The target was a YgaB-like family protein from Geobacillus.

Target sequence: MAMEHAWTNVGDEALFLQQEMERCEEITRQLDELEREAPTAALREEVRQMKREVEAIRRAFLGQMAPGV

Starting antibody Fv, with its heavy (H:) and light (L:) chains each numbered sequentially: VH: EVQLVESGGGLVQPGGSLRLSCAASGFRLGLRWMNWVRQAPGKGLEWVGQIFDVRKYETTHYAESVKGRFTISRDDSKNSLYLQMNSLKTEDTAVYYCARFKFAGYSFDYWGQGTTVTVSS VL: DIVMTQTPLSLSVTPGQPASISCKSSQSVTLSGGNSLLNWVLQKPGQSPQRLIYEASKRASGVPDRFSGSGSGTDFTLKISRVEAEDVGVYYCMQAFIPYTFGQGTKLEIK

The predicted pose of the binder on its target:
């Protein structure tokens, strides 16, 4: 199978940012559930650390989006 | 201390199969984007694929050169990552690295020592 | 796939002298807000790769400040202000849009 062309230009950047934001939202929903279900404090803290990492990325991408995107 | 230790490399004939393992310690592999990256003899680095899998959010991605032949999986109870390689070709000959991708920063922050796969007739 | 092209492919440097490595991408790897998904990775002789620079200019933990990354869009540069013996190895740039792609590598040697 020939390699598909899959990278970004200006229009592709907007799609990339939208997809990353949706990805961050879904991951956060799953991490919220995992935190509530976690049987140990150690796992809960690892989940919270991951949630902070995802939020940092979400904030970075929000700072790169044009208004109305 | 974060460590990644690959194993399972060896000599295999074209068309054969091999399964590589990567044992992780110092972090929960299931909460991270885990990757395979390979390096053919005397050549540069080539990304092979990525898995990220938290509850119902599951993604896998593969380089076009291995799609349909390679499968990445993991076993959370063993904190281990796997690469199942089928229909092997001589161009799959390489050192295979397990690498952790850090979402914040979009970079590989830890690499294993590598395991060598040789595909020859 | 985004093609990453490094120059030079080989570099021989007297200790204490500067070194500069160029990485060019076939399309922009910089988001409109300025964040570049561009990495530099070092593979020392006989060792596994290790993270050196991420987001074009941020040094990974433990990386000496003689290493600096710069650039945006399609043109990126790694500089070593004063090359030391432990800096020998192969330097790769990598872009972090899936599928991830690496440059061909630049071998740094001491002469």
């Amino acid at each position: 199978m020939a390699m598909e062309h899959a990278w970004t230009n200006v229009g592709d950047e907007a799609l990339f940012l939208q997809q990353e934001m949706e990805r961050c939202e879904e991951i956060t929903r799953q991490l919220d559930e995992l935190e509530r279900e976690a049987p140990t404090a150690a796992l809960r803290e690892e989940v919270r650390q991951m949630k902070r990492e995802v939020e940092a990325i979400r904030r970075a991408f929000l700072g790169q989006m044009a208004p109305g995107v | 201390e974060v460590q990644l230790v690959e194993s399972g490399g060896g000599l295999v004939q074209p068309g054969g199969s091999l399964r590589l393992s990567c044992a992780a310690s110092g972090f929960r592999l299931g909460l991270r984007w885990m990757n395979w990256v390979r390096q053919a003899p005397g050549k540069g680095l080539e990304w092979v694929g990525q898995i990220f899998d938290v509850r119902k959010y599951e993604t896998t991605h593969y380089a076009e050169s291995v799609k349909g032949r390679f499968t990445i999986s993991r076993d959370d109870s063993k904190n281990s990552l796997y690469l199942q390689m089928n229909s092997l070709k001589t161009e799959d000959t390489a050192v295979y690295y397990c690498a952790r991708f850090k979402f914040a920063g979009y970079s590989f922050d830890y690499w294993g020592q590598g395991t060598t796969v040789t595909v020859s007739s | 796939d985004i093609v990453m092209t490094q120059t030079p492919l080989s570099l021989s440097v007297t200790p204490g002298q500067p070194a500069s490595i160029s990485c060019k991408s076939s399309q922009s790897v910089t988001l409109s807000g300025g964040n570049s998904l561009l990495n530099w990775v070092l593979q020392k002789p006989g060792q596994s790769p290790q993270r050196l620079i991420y987001e074009a200019s941020k040094r990974a933990s433990g990386v000496p400040d003689r290493f600096s990354g710069s650039g945006s869009g399609t043109d990126f540069t790694l500089k070593i202000s004063r090359v030391e013996a432990e800096d020998v190895g192969v330097y790769y740039c990598m872009q972090a849009f899936i599928p991830y792609t690496f440059g061909q590598g630049t071998k740094l040697e001491i002469k």

All structures were predicted, and effects on binding were computed from their interfaces rather than measured.

The first mutant had valine in place of H:Tyr57, histidine in place of L:Gly33 and serine in place of L:Asn35. The tyrosine had hydrogen-bonded to target Arg23 and lain against Arg23, Glu26 and Ile27, while the light-chain residues only grazed target Gln64. The mutant underperformed in silico, so the starting design remained the template, the best design so far. No reliable binding mode emerged. Losing the aromatic ring was a plausible cause, although the changes were not tested separately.

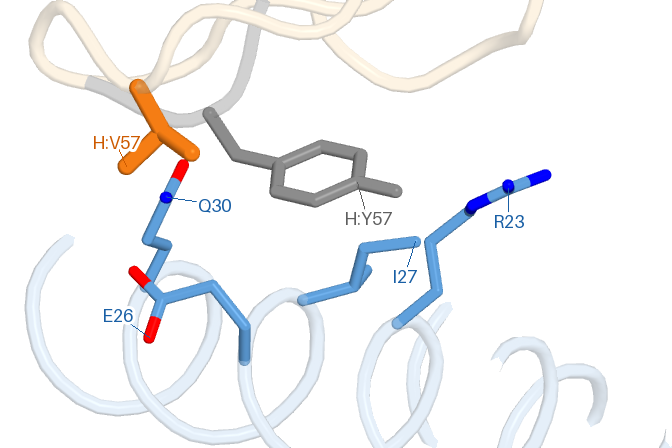
Valine (new, orange) in place of H:Tyr57 (old, gray), with target Arg23, Glu26, Ile27 and Gln30 in blue. Dashes in these pictures mark polar contacts in a single prediction; the description keeps to bonds found in a majority of the models.

The second mutant carried lysine in place of H:Arg28, which had rested on target Leu43 and Glu46 and formed a salt bridge with the latter. This change was expected to reduce affinity and was dropped. The model could not place the antibody with confidence, suggesting that positive charge alone did not satisfy this site.

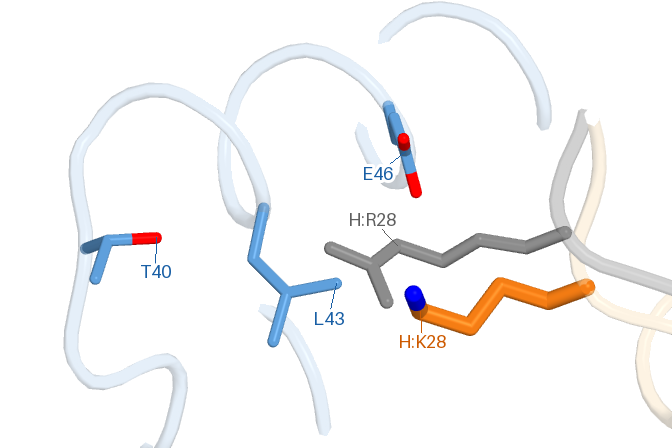
Lysine in place of H:Arg28, near target Thr40, Leu43 and Glu46.

The third mutant combined threonine in place of H:Arg28, arginine in place of H:Gly30 and tyrosine in place of L:Phe97. The original arginine had paired with target Glu46, the glycine had no consistent partner, and the phenylalanine had touched target Phe16. The calculation disfavored the set, and the template stood. The predicted complex was too uncertain to implicate any one change.

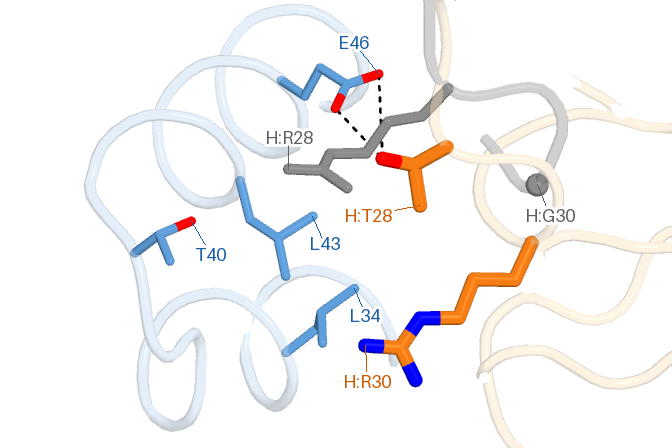
Threonine in place of H:Arg28 and arginine in place of H:Gly30, with target Leu34, Leu43 and Glu46.

In the fourth mutant, phenylalanine stood in place of H:Trp33, glycine in place of H:Arg55 and leucine in place of H:Phe103. On the target, the tryptophan had contacted Ile27 and Met50; the arginine Gln30, Glu33, Leu34 and Glu37; and the phenylalanine Arg23 and Ile57. Predicted binding was about the same, and the template was kept. H:Phe33 retained target Met50 and H:Leu103 retained Ile57, but H:Gly55 scarcely reached Gln30. New packing of H:Leu31 on target Val47 and H:Tyr106 on Ile57 may have offset the losses.

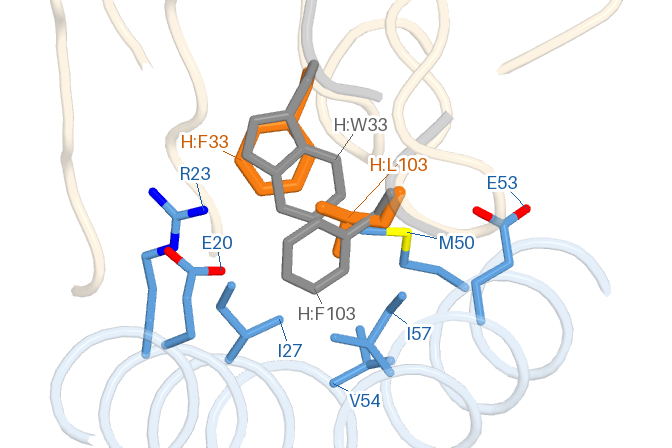
Leucine in place of H:Phe103 and phenylalanine in place of H:Trp33, with target Arg23, Ile27, Met50 and Ile57.

Next came tyrosine in place of L:Leu31, a CDR-L1 residue nestled among target Glu13, Phe16, Phe61 and Gln64. By the model, this mutant was less likely to bind, and it was set aside. No dependable pose was found, perhaps because the rigid ring fitted poorly into the space leucine had occupied.

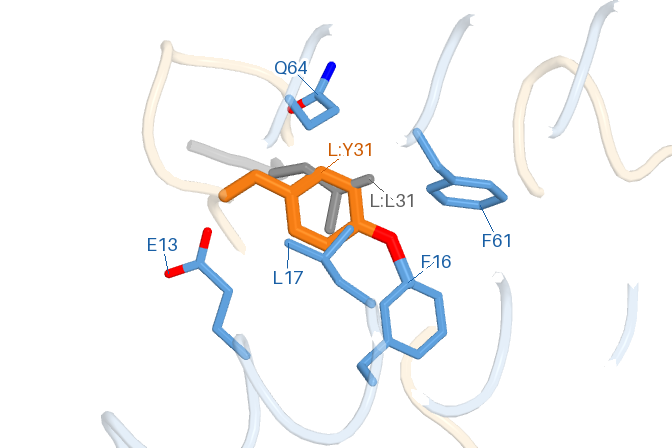
Tyrosine in place of L:Leu31, among target Glu13, Phe16, Phe61 and Gln64.

The sixth mutant had tryptophan in place of L:Gln27, which had lain against target Trp7 and Thr8 and hydrogen-bonded to the Thr8 backbone. The change was computed to be roughly neutral and was not adopted. Tryptophan kept the packing without the hydrogen bond, so its broader surface may have compensated.

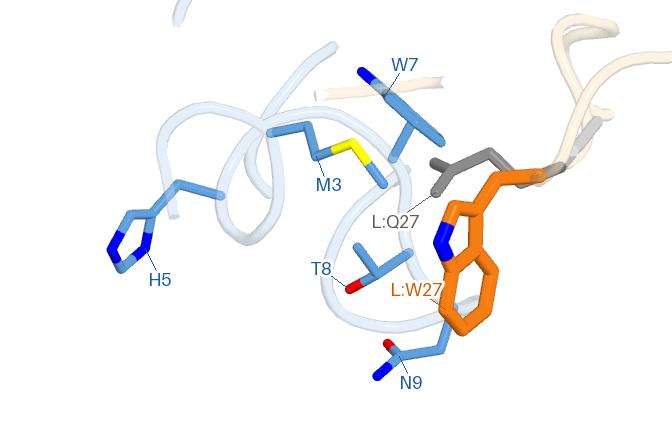
Tryptophan in place of L:Gln27, beside target Trp7, Thr8 and Asn9.

Histidine in place of H:Val54 altered a CDR-H2 position that had lightly brushed target Gln30, Leu31 and Leu34. It was computed to be unfavorable, and valine stayed. The complex could not be modelled reliably; a larger, more polar side chain may have suited this leucine-bearing stretch of helix poorly.

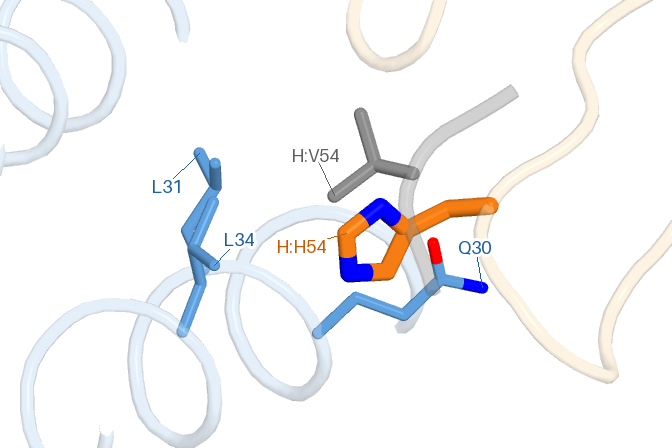
Histidine in place of H:Val54, near target Gln30, Leu31 and Leu34.

The eighth mutant carried only threonine in place of H:Arg28, the CDR-H1 residue that had packed against target Leu43 and made a salt bridge to Glu46. It was expected to enhance affinity greatly and became the template. Threonine hydrogen-bonded to Glu46 through both side chain and backbone, and H:Leu31 gained contact with target Val47. The short hydroxyl-bearing residue probably let the loop settle closer to the helix. The third mutant's setback thus seemed to stem from its other changes or their combination.

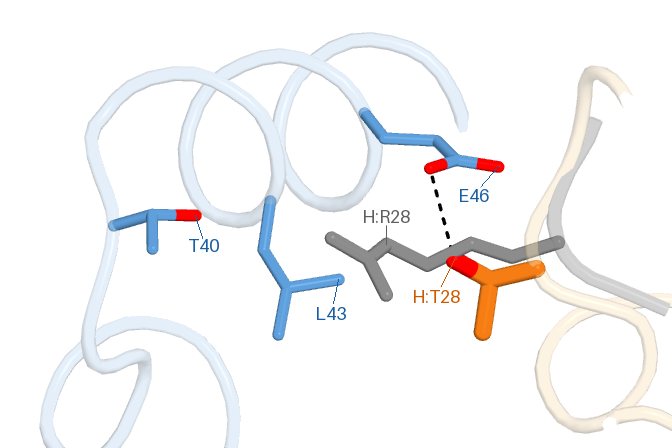
Threonine in place of H:Arg28, with target Thr40, Leu43 and Glu46.

The ninth mutant put methionine in place of L:Leu31, which in this template touched target Glu13, Phe16, Leu17 and Gln64. It underperformed in silico and was discarded. Methionine reached target Trp7, Phe61 and Gln64 but left Glu13, Phe16 and Leu17. As with tyrosine, the likely lesson was that leucine's compact, branched shape fitted better.

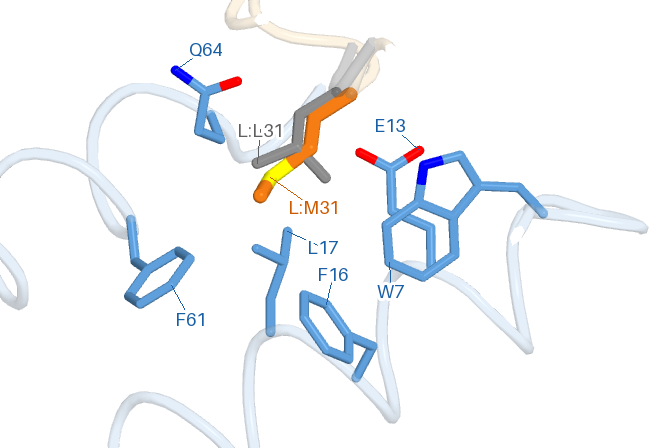
Methionine in place of L:Leu31, with target Trp7, Glu13, Phe16, Leu17, Phe61 and Gln64.

The tenth mutant had arginine in place of H:Leu31, lysine in place of L:Leu31 and tyrosine in place of L:Gly33. The heavy-chain leucine had covered target Glu46 and Val47, the light-chain leucine had met the patch around target Phe16, and the glycine backbone had hydrogen-bonded to target Gln64. The calculation strongly disfavored this combination, leaving the template unchanged. No trustworthy pose remained. Placing charges against partly nonpolar surfaces was a possible cause, though none of the changes was isolated.

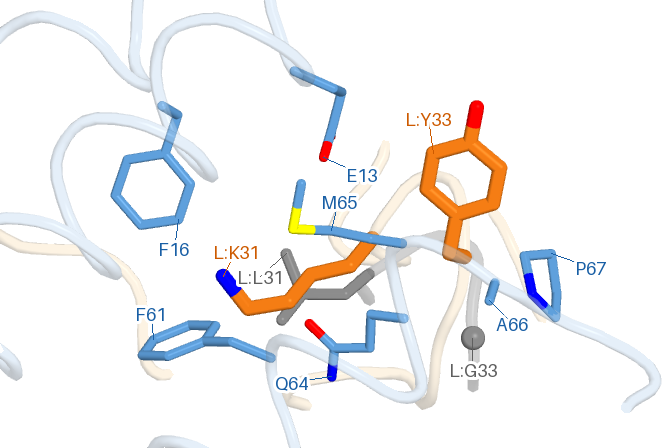
Lysine in place of L:Leu31 and tyrosine in place of L:Gly33, with target Glu13, Phe16, Phe61 and Gln64.

Tyrosine in place of H:Phe27, isoleucine in place of L:Gly33 and alanine in place of L:Gly34 made up the next mutant. H:Phe27 had skimmed target Glu46, while L:Gly33 had hydrogen-bonded to target Gln64 and L:Gly34 had grazed it. Expected affinity hardly moved, and the template was retained. Tyrosine remained marginal at Glu46, and neither new light-chain residue held a steady contact, suggesting that the glycines' contacts contributed little.

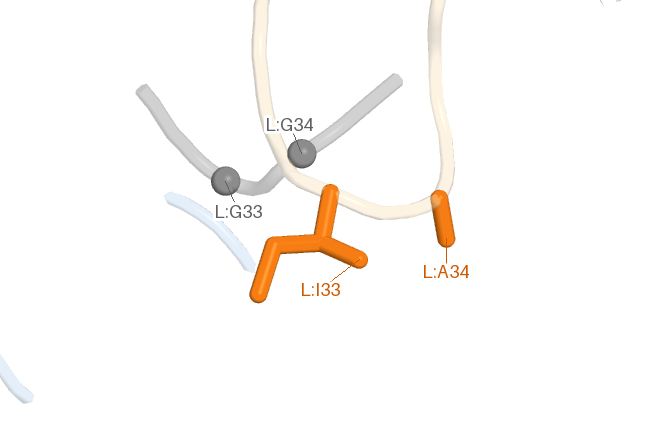
Isoleucine in place of L:Gly33 and alanine in place of L:Gly34, with the old binder overlaid on the new pose and no target residue near enough to draw.

The twelfth mutant had phenylalanine in place of L:Leu37, a CDR-L1 residue with no persistent target contact. It outperformed the template in silico and replaced it. The ring packed against target Phe61, while hydrogen bonds appeared from the H:Phe103 backbone to target Glu53 and from L:Asn35 to Gln64. The larger side chain apparently spanned a gap that leucine could not.

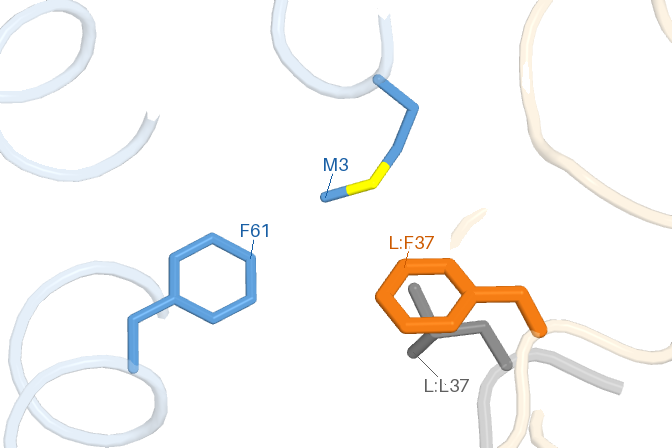
Phenylalanine in place of L:Leu37, with target Met3 and Phe61.

Proline was then put in place of H:Phe27, which had made only glancing contact with target Glu46. The mutant was much less likely to bind, by the model, and was rejected. Proline met Glu46, and H:Leu29 took over target Glu46 and Val47 from H:Leu31, while H:Arg32 lost its salt bridge to target Glu53. Since tyrosine had been tolerated here, removing the aromatic ring or constraining the backbone probably distorted CDR-H1.

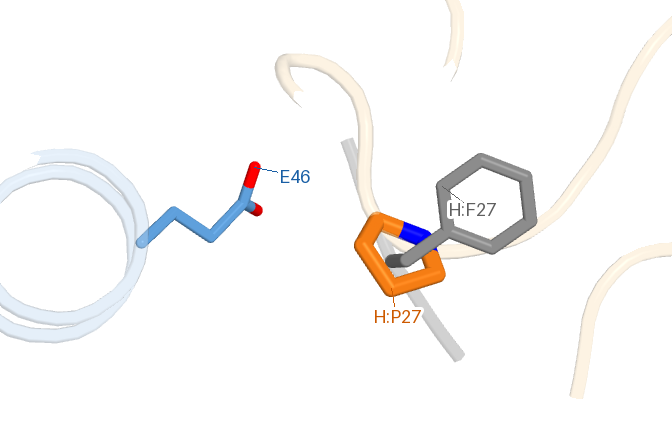
Proline in place of H:Phe27, beside target Glu46.

The fourteenth mutant changed CDR-H2, with leucine in place of H:Phe52, leucine in place of H:Lys56 and tryptophan in place of H:Thr59. The phenylalanine had spanned target Ile27 and Met50, the lysine backbone had hydrogen-bonded to Gln30, and the threonine had no stable partner. The set was computed to be highly unfavorable and was dropped. H:Leu56 kept the backbone bond, H:Trp59 lay on target Arg23, Glu26 and Ile27, and H:Leu52 held Ile27 but lost Met50. That loss, or crowding by tryptophan, may have outweighed the added packing.

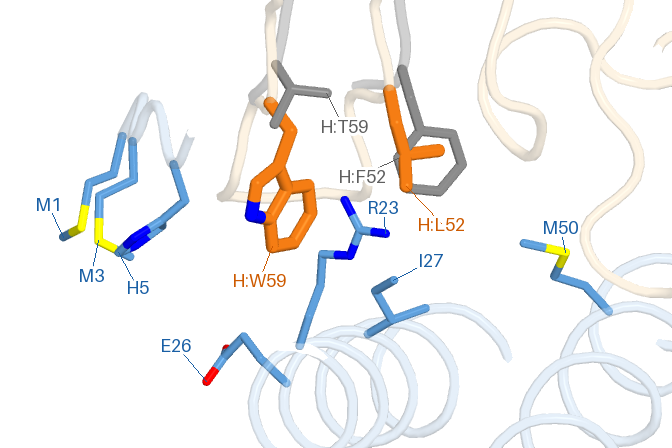
Leucine in place of H:Phe52 and tryptophan in place of H:Thr59, with target Arg23, Glu26, Ile27 and Met50.

The fifteenth mutant carried lysine in place of H:Thr28, which had touched target Leu43 and hydrogen-bonded to Glu46. The change was expected to reduce affinity sharply, so threonine stayed. Lysine packed against both residues and kept the backbone bond, but not the side-chain one. Although H:Tyr57 gained a hydrogen bond to target Arg23, those from CDR-H3 to Glu53 and from L:Asn35 to Gln64 disappeared. A long side chain here probably shifted the way the antibody sat.

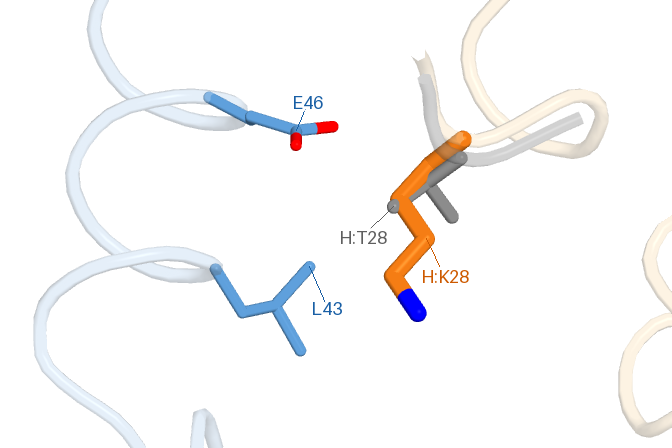
Lysine in place of H:Thr28, with target Leu43 and Glu46.

The sixteenth mutant joined phenylalanine in place of H:Trp33, tyrosine in place of L:Asn35 and tyrosine in place of L:Phe97. On the target, the tryptophan had contacted Ile27 and Met50, the asparagine Gln64, and the phenylalanine Trp7 and Phe16. Favored by the calculation, this mutant became the template. H:Phe33 kept Met50, and L:Tyr35 spread over target Ile57, Ala60, Phe61 and Gln64. L:Tyr97 packed along target Trp7 to Val10 and hydrogen-bonded to the backbone of Ala6, Asn9 and Val10. H:Lys102 also gained a salt bridge to target Glu53, and H:Tyr106 a hydrogen bond to Glu20. The new tyrosines plausibly helped, but credit could not be divided among the changes.

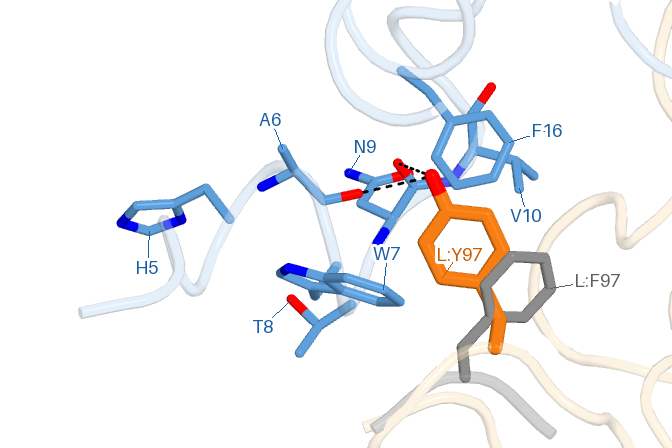
Tyrosine in place of L:Phe97, with target His5 to Val10 and Phe16.

Phenylalanine in place of H:Tyr106 removed the hydroxyl from a CDR-H3 residue that had hydrogen-bonded to target Glu20 and rested on Ile57 and Phe61. The mutant performed about equally in silico and was not carried forward. The ring kept its packing, which suggested that this mattered more than the lost bond.

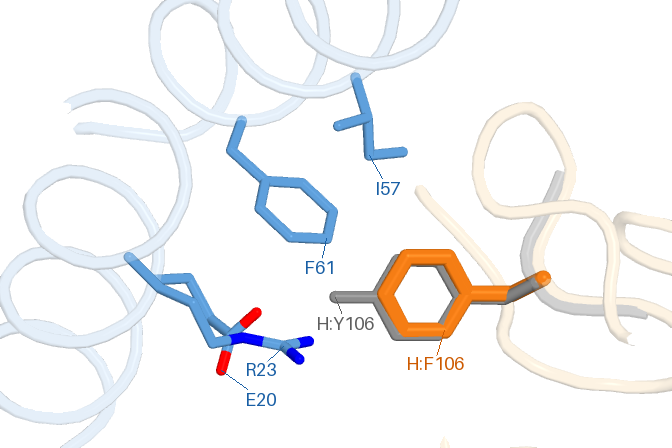
Phenylalanine in place of H:Tyr106, with target Glu20, Arg23, Ile57 and Phe61.

The eighteenth mutant had proline in place of L:Ile98, a CDR-L3 residue that had just reached target Thr8. By the model it was about as likely to bind, and the template held. Proline met target Trp7 and H:Phe33 met Arg23; the contacts did not explain why no predicted gain followed.

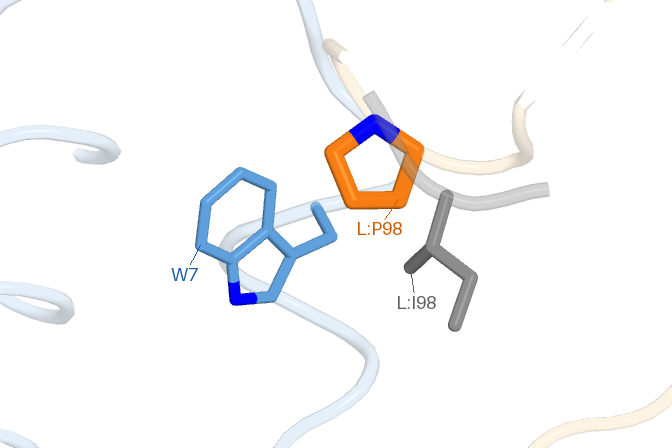
Proline in place of L:Ile98, beside target Trp7.

The best design overall was the sixteenth mutant, carrying H:Thr28, H:Phe33, L:Tyr35, L:Phe37 and L:Tyr97. It far outperformed the starting design in silico, and its interface was predicted with confidence.

Final sequence: VH: EVQLVESGGGLVQPGGSLRLSCAASGFTLGLRFMNWVRQAPGKGLEWVGQIFDVRKYETTHYAESVKGRFTISRDDSKNSLYLQMNSLKTEDTAVYYCARFKFAGYSFDYWGQGTTVTVSS VL: DIVMTQTPLSLSVTPGQPASISCKSSQSVTLSGGYSFLNWVLQKPGQSPQRLIYEASKRASGVPDRFSGSGSGTDFTLKISRVEAEDVGVYYCMQAYIPYTFGQGTKLEIK

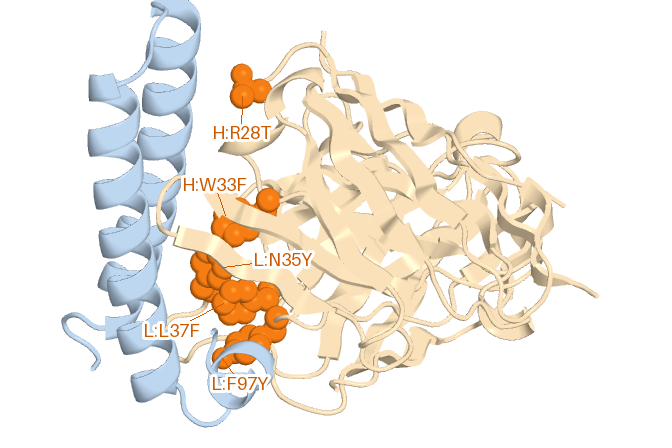
The whole final complex, with the target pale blue, the binder pale orange and side chains that differ from the start as orange spheres.

In the heavy chain, the predictions favored a short hydrogen-bonding residue, H:Thr28, at target Glu46, and positive partners for other glutamates: H:Arg32 and H:Lys102 for Glu53, and H:Arg55 for Glu37. Aromatic rings covered the target's helices, with H:Phe33 and H:Phe52 on Met50, H:Tyr57 on Arg23 and Ile27, and H:Phe103 and H:Tyr106 on Ile57. In the light chain, they favored branched L:Leu31 and aromatic L:Phe37 against target Phe16 and Phe61. Within a combined change, they also favored L:Tyr35 along the helix bearing Phe61 and L:Tyr97, whose hydroxyl could reach the target's N-terminal backbone.

The predictions argued against long basic residues in place of H:Thr28, proline in place of H:Phe27, histidine in place of H:Val54, and tyrosine or methionine in place of L:Leu31. Less certainly, because the changes came in groups, they disfavored charges at H:Leu31 or L:Leu31, arginine in place of H:Gly30, and smaller aliphatic residues in place of H:Phe52 or H:Tyr57.